Side-chain replacements in a minibinder against pantothenate synthetase

Pantothenate synthetase joins pantoate and β-alanine to make pantothenate, the precursor of coenzyme A. The target here was a protein of this kind from Bacteroidota, possibly a single domain, and the site was a surface of helices and adjoining loops. The binder had 66 residues and two helices. All structures and binding outcomes below were computed rather than measured.

Target sequence: MEVFQTSAALKKYLFQQRCSGKIIGFVPTMGALHEGHLSLLEAAQRTTDCTVCSIFVNPTQFNNSTDLAKYPRTLEADRALLEAAGCDVLFCPDEQEIYPDQGLLRLDFGPLEQRMEGAYRPGHFHGVGLVVAKLLHKVSPDKAFFGQKDLQQFRIVAQLVRDLSFDVQLEMVPIQREAHGLAMSSRNRRLTPEQRHEAGQLYATLQRAAARVFELPLPQLHRMVEEQLSASPSIRLEYFEVVDAHTLEPVQDVHQAEALALCLAAYVGEVRLIDNVLMEEK

Starting binder: RLSRKDLIEFLEEADELREEFEEFLEEFEENGGNDPDYKKEFAEEYKEFIEEMEEIMERLREKARR

Here is the predicted structure of the unmutated complex.
Amino acid sequence: MEVFQTSAALKKYLFQQRCSGKIIGFVPTMGALHEGHLSLLEAAQRTTDCTVCSIFVNPTQFNNSTDLAKYPRTLEADRALLEAAGCDVLFCPDEQEIYPDQGLLRLDFGPLEQRMEGAYRPGHFHGVGLVVAKLLHKVSPDKAFFGQKDLQQFRIVAQLVRDLSFDVQLEMVPIQREAHGLAMSSRNRRLTPEQRHEAGQLYATLQRAAARVFELPLPQLHRMVEEQLSASPSIRLEYFEVVDAHTLEPVQDVHQAEALALCLAAYVGEVRLIDNVLMEEK
Amino acid sequence: RLSRKDLIEFLEEADELREEFEEFLEEFEENGGNDPDYKKEFAEEYKEFIEEMEEIMERLREKARR
């Protein structure tokens, strides 16, 4: 596996790969890899000739020395995993390589960023759009792979690619799930065994809602979701939305939508988890 | 290139080790992490955690060479 910390070295290597006729697949990550990230890499390996994974670690995520000590060797463990999985290239830039200065450009995704996660995480999707735009310029991939679990992020990236005319095909990889349905996430490590078991109700509730979305009035569907999740003592629902799968706009008439997404966010104990179900895929 | 099964086993081993170290950190903070004796104990436990993580990574690399 080739490993690069600078854009210049990365671009030189990838230019040679493109000149040899290789199709480049890109999997951007923030590290702390899990089985869901392996699924992204596997999808890239099936459909491309040169797989690039990025790990952009933000040092400002460590608040004190005990937090820093809590996650030692995360990058080295991630590197070992990627090499063993047959990843071709790792790009692990530092903050200065990605953000040499504050910059002046702001990205505004309008209504697309104001709903769901965007309502609870102000400025998040500006940061996502900016870092993804920079990474897409540095890697120049033919295909880029993102998980379905972060559906709003995927739609934000899709809008970015369209609006700025990036020459890349975006691929959505289905949610990887634990045996009881819990969507795979690095946050799942923060759950107790009992909380982790109860968190299976998030997917079970979404599946039940999906089975009834064409049969029940939306207010009744919302009540059913709220009632089912409130039966689990560790779970506090933050939102449940029935939206257009592409625009993420709230749906008024489910029979007029070509594709639906049923999305939720909930706290399981103190851990915030998200999940979704897509009714139609293209 | 290793199988998905071997990669998941590595992830599970790494997660178990991190969870054990997190339990130590919680006990350490509860027992007064400002004490010089706790600082020495922390350094010893951290070194052991690093060494065990390195062993897990080496086993993964060894499997990948076969």

On the target, Leu38, Ala77, Ala80, Leu81, Ala84 and Ala85 formed a nonpolar patch, flanked by charged residues including Glu35, Glu42, Arg73 and Arg189. Each mutant was made from the baseline, the best design up to that point, and compared with it.

The first mutant had lysine in place of Arg1 and asparagine in place of Ile50. The arginine had rested against the target's Gln45, Ala85 and Gly86, and the isoleucine against its Arg73. Predicted affinity came out ahead, and the mutant became the baseline. Lys1 hydrogen-bonded to Gln45, while Asn50 made a hydrogen bond with Arg73 involving the backbone. Either polar contact could have helped.

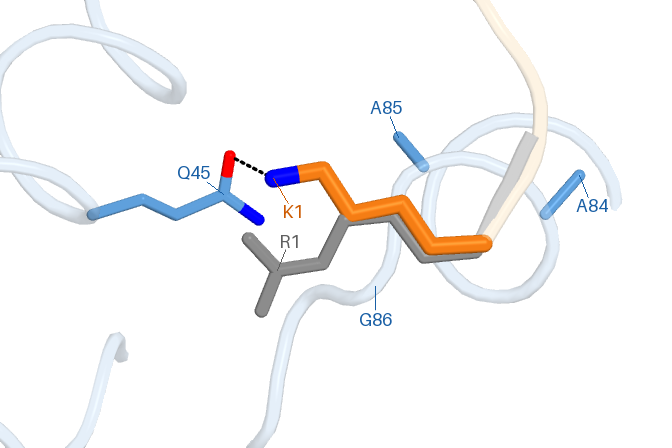
Lysine (orange, new) in place of Arg1 (gray, old), with the target's Gln45, Ala84, Ala85 and Gly86 in blue. Here and below, any dashes link polar atoms that lie close in one sampled model; only those that persist from model to model count as bonds in the text.

Isoleucine was tried in place of Leu60, which lay against the target's Ala80 and Ala84. For predicted binding this was detrimental, and leucine stayed. The mutant could not be placed reliably on the target. Isoleucine branches closer to the backbone than leucine, so shape probably mattered here as well as hydrophobicity.

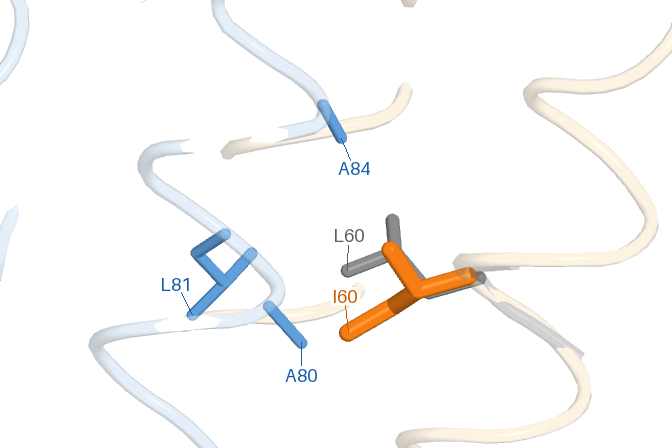
Isoleucine in place of Leu60, with the target's Ala80, Leu81 and Ala84.

Another mutant combined tyrosine in place of Lys1 with lysine in place of Ile8. Lys1 had touched the target's Gln45 and Ala85, and Ile8 its Glu35. The computed effect on affinity was strongly detrimental, and both were discarded. No dependable bound structure emerged, so contacts could not explain the loss or assign it to either replacement.

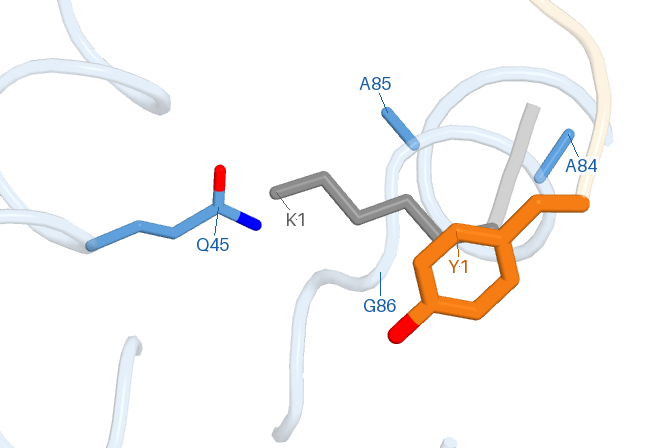
Tyrosine in place of Lys1, with the target's Gln45, Ala84, Ala85 and Gly86.

Isoleucine in place of Ala14, histidine in place of Phe49 and asparagine in place of Ala64 came together. Ala14 had lacked a lasting contact, Phe49 had met the target's Lys70 and Arg73, and Ala64 its Ala84. Modelled binding improved, and all three were carried forward. Ile14 reached the target's Leu81, His49 lay on its Pro72, and Asn64 remained on Ala84. The binder's Leu60 also gained Leu81, while its Leu7 and Phe10 lost that contact. Salt bridges formed from the binder's Arg18 and Glu19 to the target's Asp78 and Arg196, respectively. The gain may have come from this broad repacking, and no single replacement could be credited.

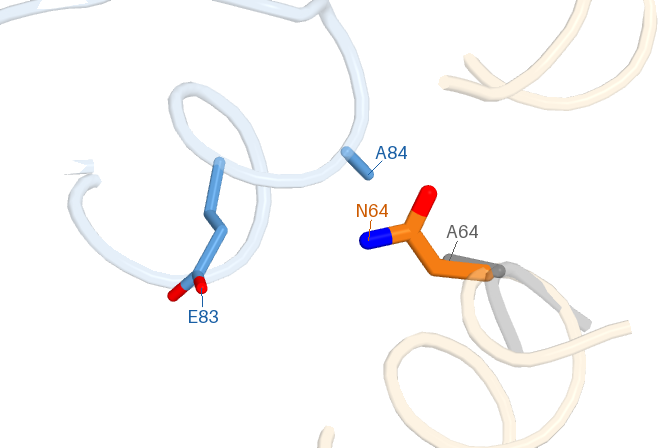
Asparagine in place of Ala64, with the target's Glu83 and Ala84.

Methionine was put in place of Leu11, which sat against the target's His34 and Leu81. This improved the expected affinity and entered the baseline. Met11 kept the same partners, and the salt bridge from the binder's Glu19 to the target's Arg196 disappeared, so the contacts alone did not explain the gain. A flexible, unbranched nonpolar chain may simply have fitted the space better.

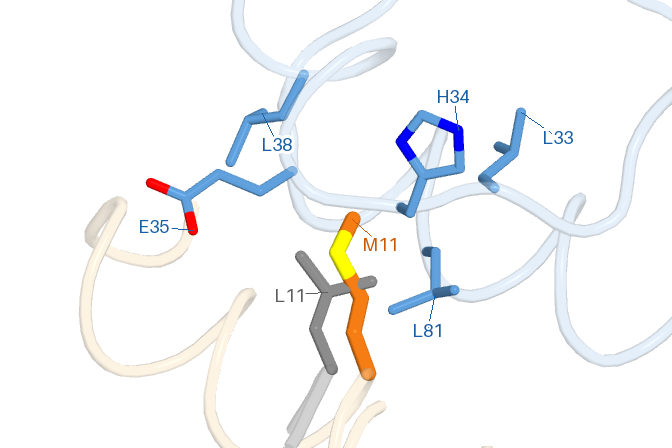
Methionine in place of Leu11, with the target's Leu33, His34, Glu35, Leu38 and Leu81.

Alanine in place of Ile14 was paired with leucine in place of Asn64. Ile14 had covered the target's Ala77 and Leu81, and Asn64 had touched its Ala84. The mutant came out behind in predicted affinity and was set aside. Ala14 made no persistent contact, while Leu64 met the target's Glu83 as well as Ala84. The binder's Leu7 and Phe10 returned to Leu81, and its Leu60 left it. Lost nonpolar bulk at position 14 was a plausible cause, but so was placing leucine beside a carboxylate.

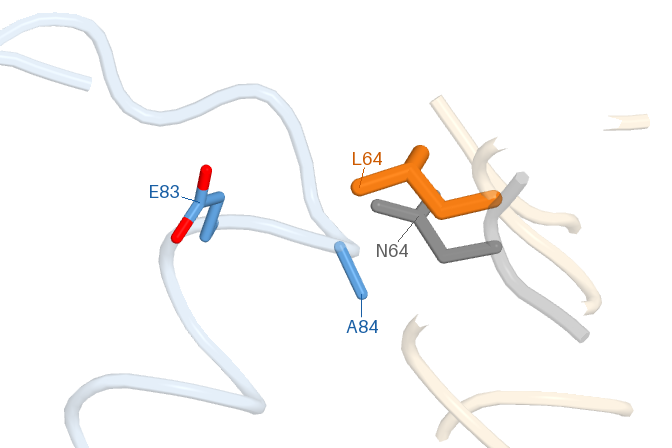
Leucine in place of Asn64, with the target's Glu83 and Ala84.

Leucine in place of Phe21 and alanine in place of Tyr46 removed two rings that had rested on the target's Pro72. For modelled binding the pair was neutral, and the baseline stood. Ala46 lost touch with the target, but the binder's Leu21 met Lys70 and its Leu25 met Thr66. Either the rings contributed little or the new contacts compensated.

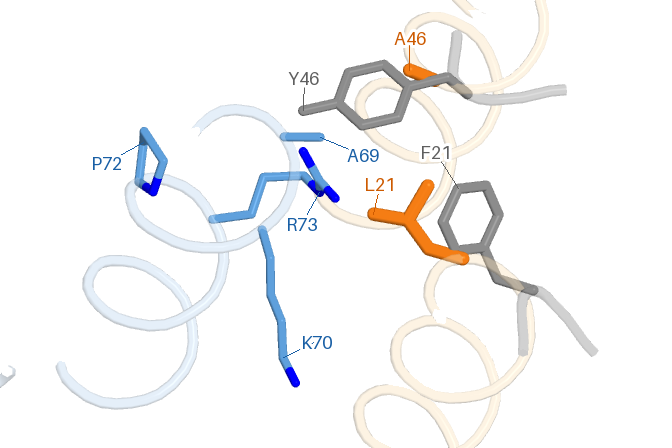
Leucine in place of Phe21 and alanine in place of Tyr46, with the target's Ala69, Lys70, Pro72 and Arg73.

Glutamate in place of Lys1 was combined with alanine in place of Leu60. Lys1 had touched the target's Gln45, Ala85 and Gly86, and Leu60 its Ala80, Leu81 and Ala84. The predicted effect was strongly detrimental, and neither was retained. Neither new residue held a contact, and the backbone hydrogen bond between the binder's Leu2 and the target's Ala84 was lost. Charge reversal, a shortened nonpolar side chain, or both may have loosened this end of the interface.

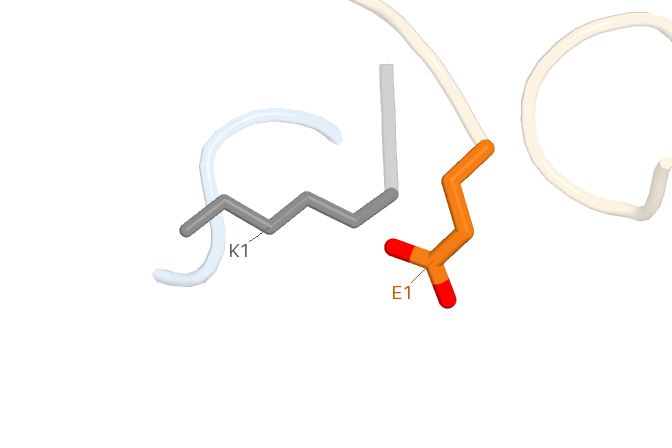
Glutamate in place of Lys1, with the old binder laid onto the new pose and no target residue near enough to draw.

Alanine in place of Asp15 and aspartate in place of Glu19 altered two residues lying against the target's Arg189. Computed binding improved, and this mutant became the baseline. Both still touched the arginine, Ala15 now with a hydrogen bond involving the backbone and Asp19 with a salt bridge. A small residue beside a short acid may have let the arginine settle more favorably, although their contributions were not separated.

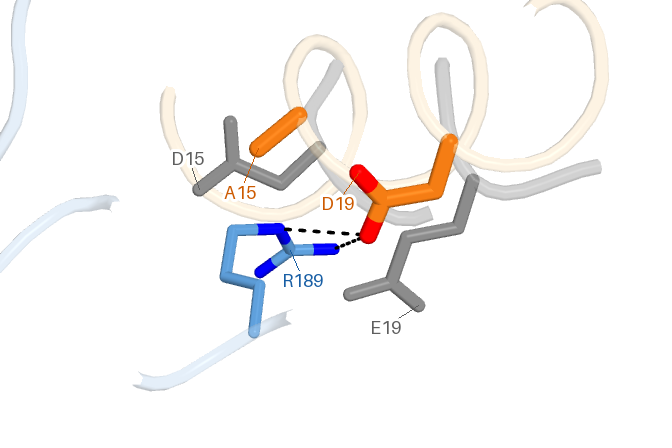
Alanine in place of Asp15 and aspartate in place of Glu19, with the target's Arg189.

Glutamine was introduced in place of Tyr46, whose ring lay on the target's Pro72. Expected affinity was left about as it was, and tyrosine remained. Gln46 found no regular partner. The binder's Phe21 and Leu25 lost the target's Pro72 and Lys70, while its Glu12 gained a salt bridge to Arg189. Packing along this edge seemed dispensable or readily offset.

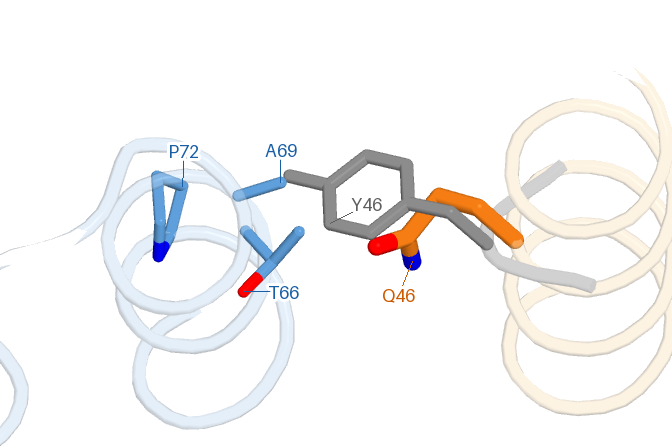
Glutamine in place of Tyr46, with the target's Thr66, Ala69 and Pro72.

Leucine went in place of Gly33, a binder loop residue with no sustained target contact. Predicted affinity came out even, and glycine was kept. The leucine also stayed clear of the target, probably too far away to matter, despite added packing by the binder's Arg4 on Glu42 and its Asn50 on Pro72.

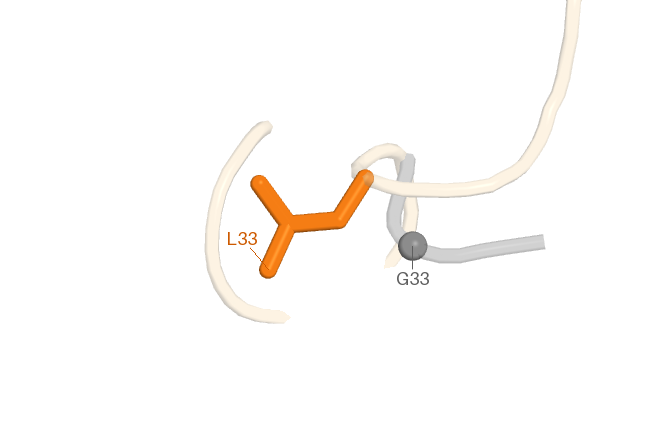
Leucine in place of Gly33, with no target residue near enough to draw.

Aspartate was tried in place of Glu16, which only grazed the target's Arg189. For computed binding it was neutral and was not adopted. Asp16 formed a salt bridge with the arginine, but with the binder's Asp19 already paired there, another acid may have had little to add.

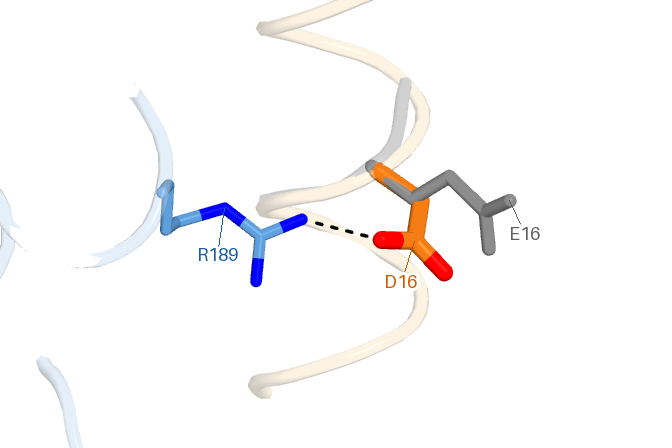
Aspartate in place of Glu16, with the target's Arg189.

Valine was put in place of His49, a neighbor of the target's Pro72. No appreciable effect on affinity was expected, so histidine stayed. Valine touched the same proline, suggesting that this contact required neither a ring nor a polar group.

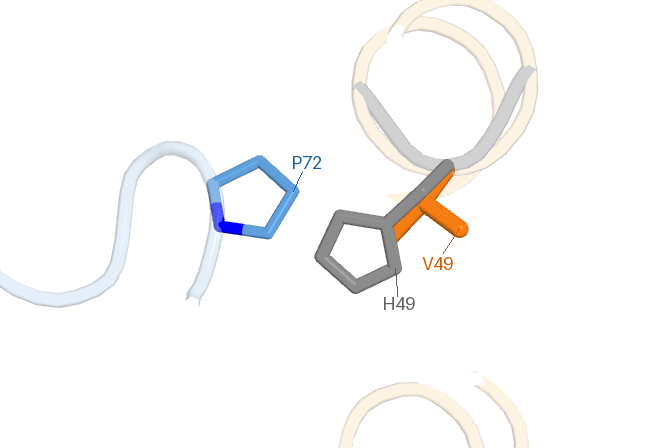
Valine in place of His49, with the target's Pro72.

Glutamine in place of Leu25 changed a side chain resting on the target's Lys70. Modelled binding persisted essentially unchanged, as did the baseline. Gln25 did not maintain the contact, implying that packing against this flexible lysine had been worth little.

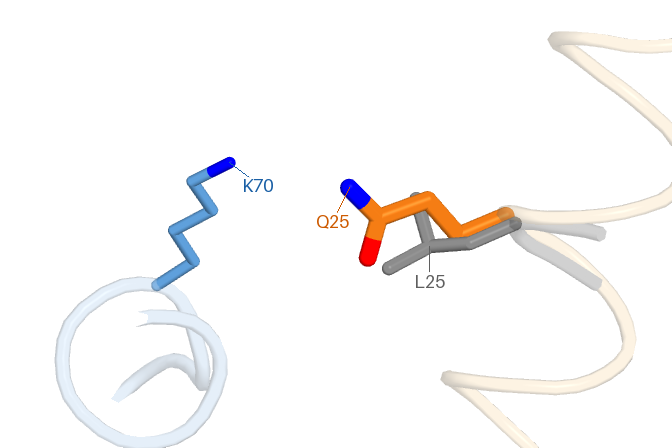
Glutamine in place of Leu25, with the target's Lys70.

Leucine was placed at the position of Tyr46, which touched the target's Pro72. This left predicted affinity much as it was, and tyrosine was retained. Leucine preserved the contact that alanine and glutamine had lost, yet fared similarly, so the position appeared tolerant.

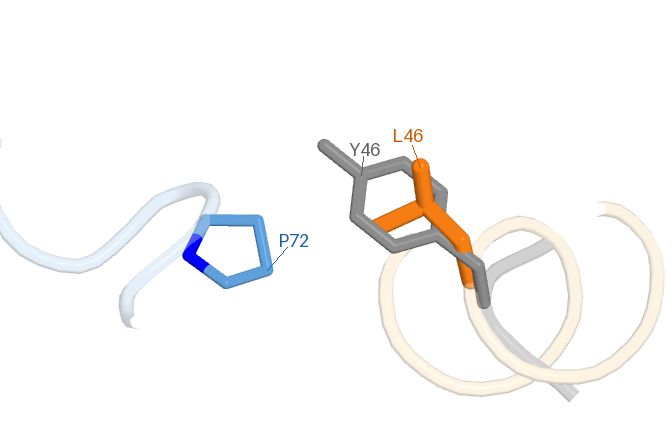
Leucine in place of Tyr46, with the target's Pro72.

Lysine was tried in place of Met11, which nestled against the target's Leu33, His34 and Leu81. Predicted affinity came out far behind, and methionine stayed. No trustworthy bound arrangement was found. Lysine is also flexible and unbranched, so the likely difficulty was burying its charge among largely nonpolar neighbors.

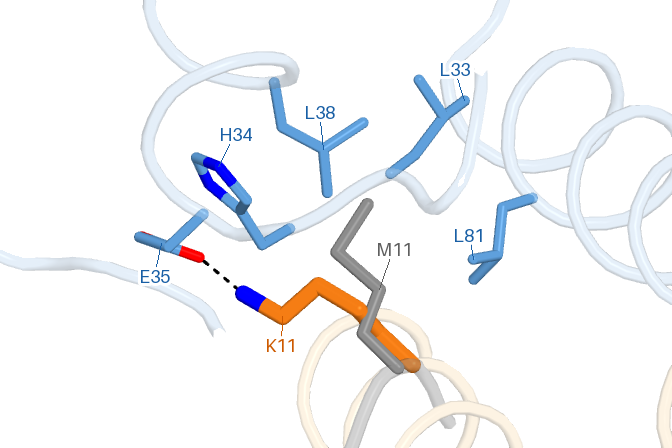
Lysine in place of Met11, with the target's Leu33, His34, Glu35, Leu38 and Leu81.

The best design overall carried Lys1, Met11, Ile14, Ala15, Asp19, His49, Asn50 and Asn64. It was predicted to bind far better than the starting design, with a confidently modelled interface.

Final binder: KLSRKDLIEFMEEIAELRDEFEEFLEEFEENGGNDPDYKKEFAEEYKEHNEEMEEIMERLREKNRR

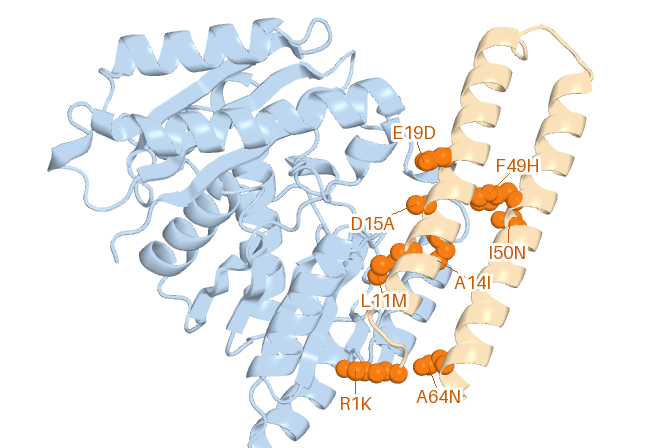
The final complex, with the target pale blue, the binder pale orange and side chains differing from the start as orange spheres.

The predictions favored well-fitted nonpolar side chains on the target's patch around Leu81 and Ala84. The clearest preferences were methionine at binder position 11 and leucine at 60, with Leu7, Ile14 and Met57 completing the cover. Around it, the favored combinations included Lys1 near the target's Ala85, Asn50 at its Arg73, and Ala15 with Asp19 at its Arg189. The binder's Arg4 paired with the target's Glu35 and Glu42, and its Glu54 with Arg73, although neither was varied.

The predictions argued against lysine at binder position 11 and isoleucine at 60. They also disfavored tyrosine at 1 with lysine at 8, glutamate at 1 with alanine at 60, and alanine at 14 with leucine at 64. Binder positions 16, 21, 25, 33, 46 and 49 tolerated the replacements tried but offered no predicted gain from them once the baseline residues were in place.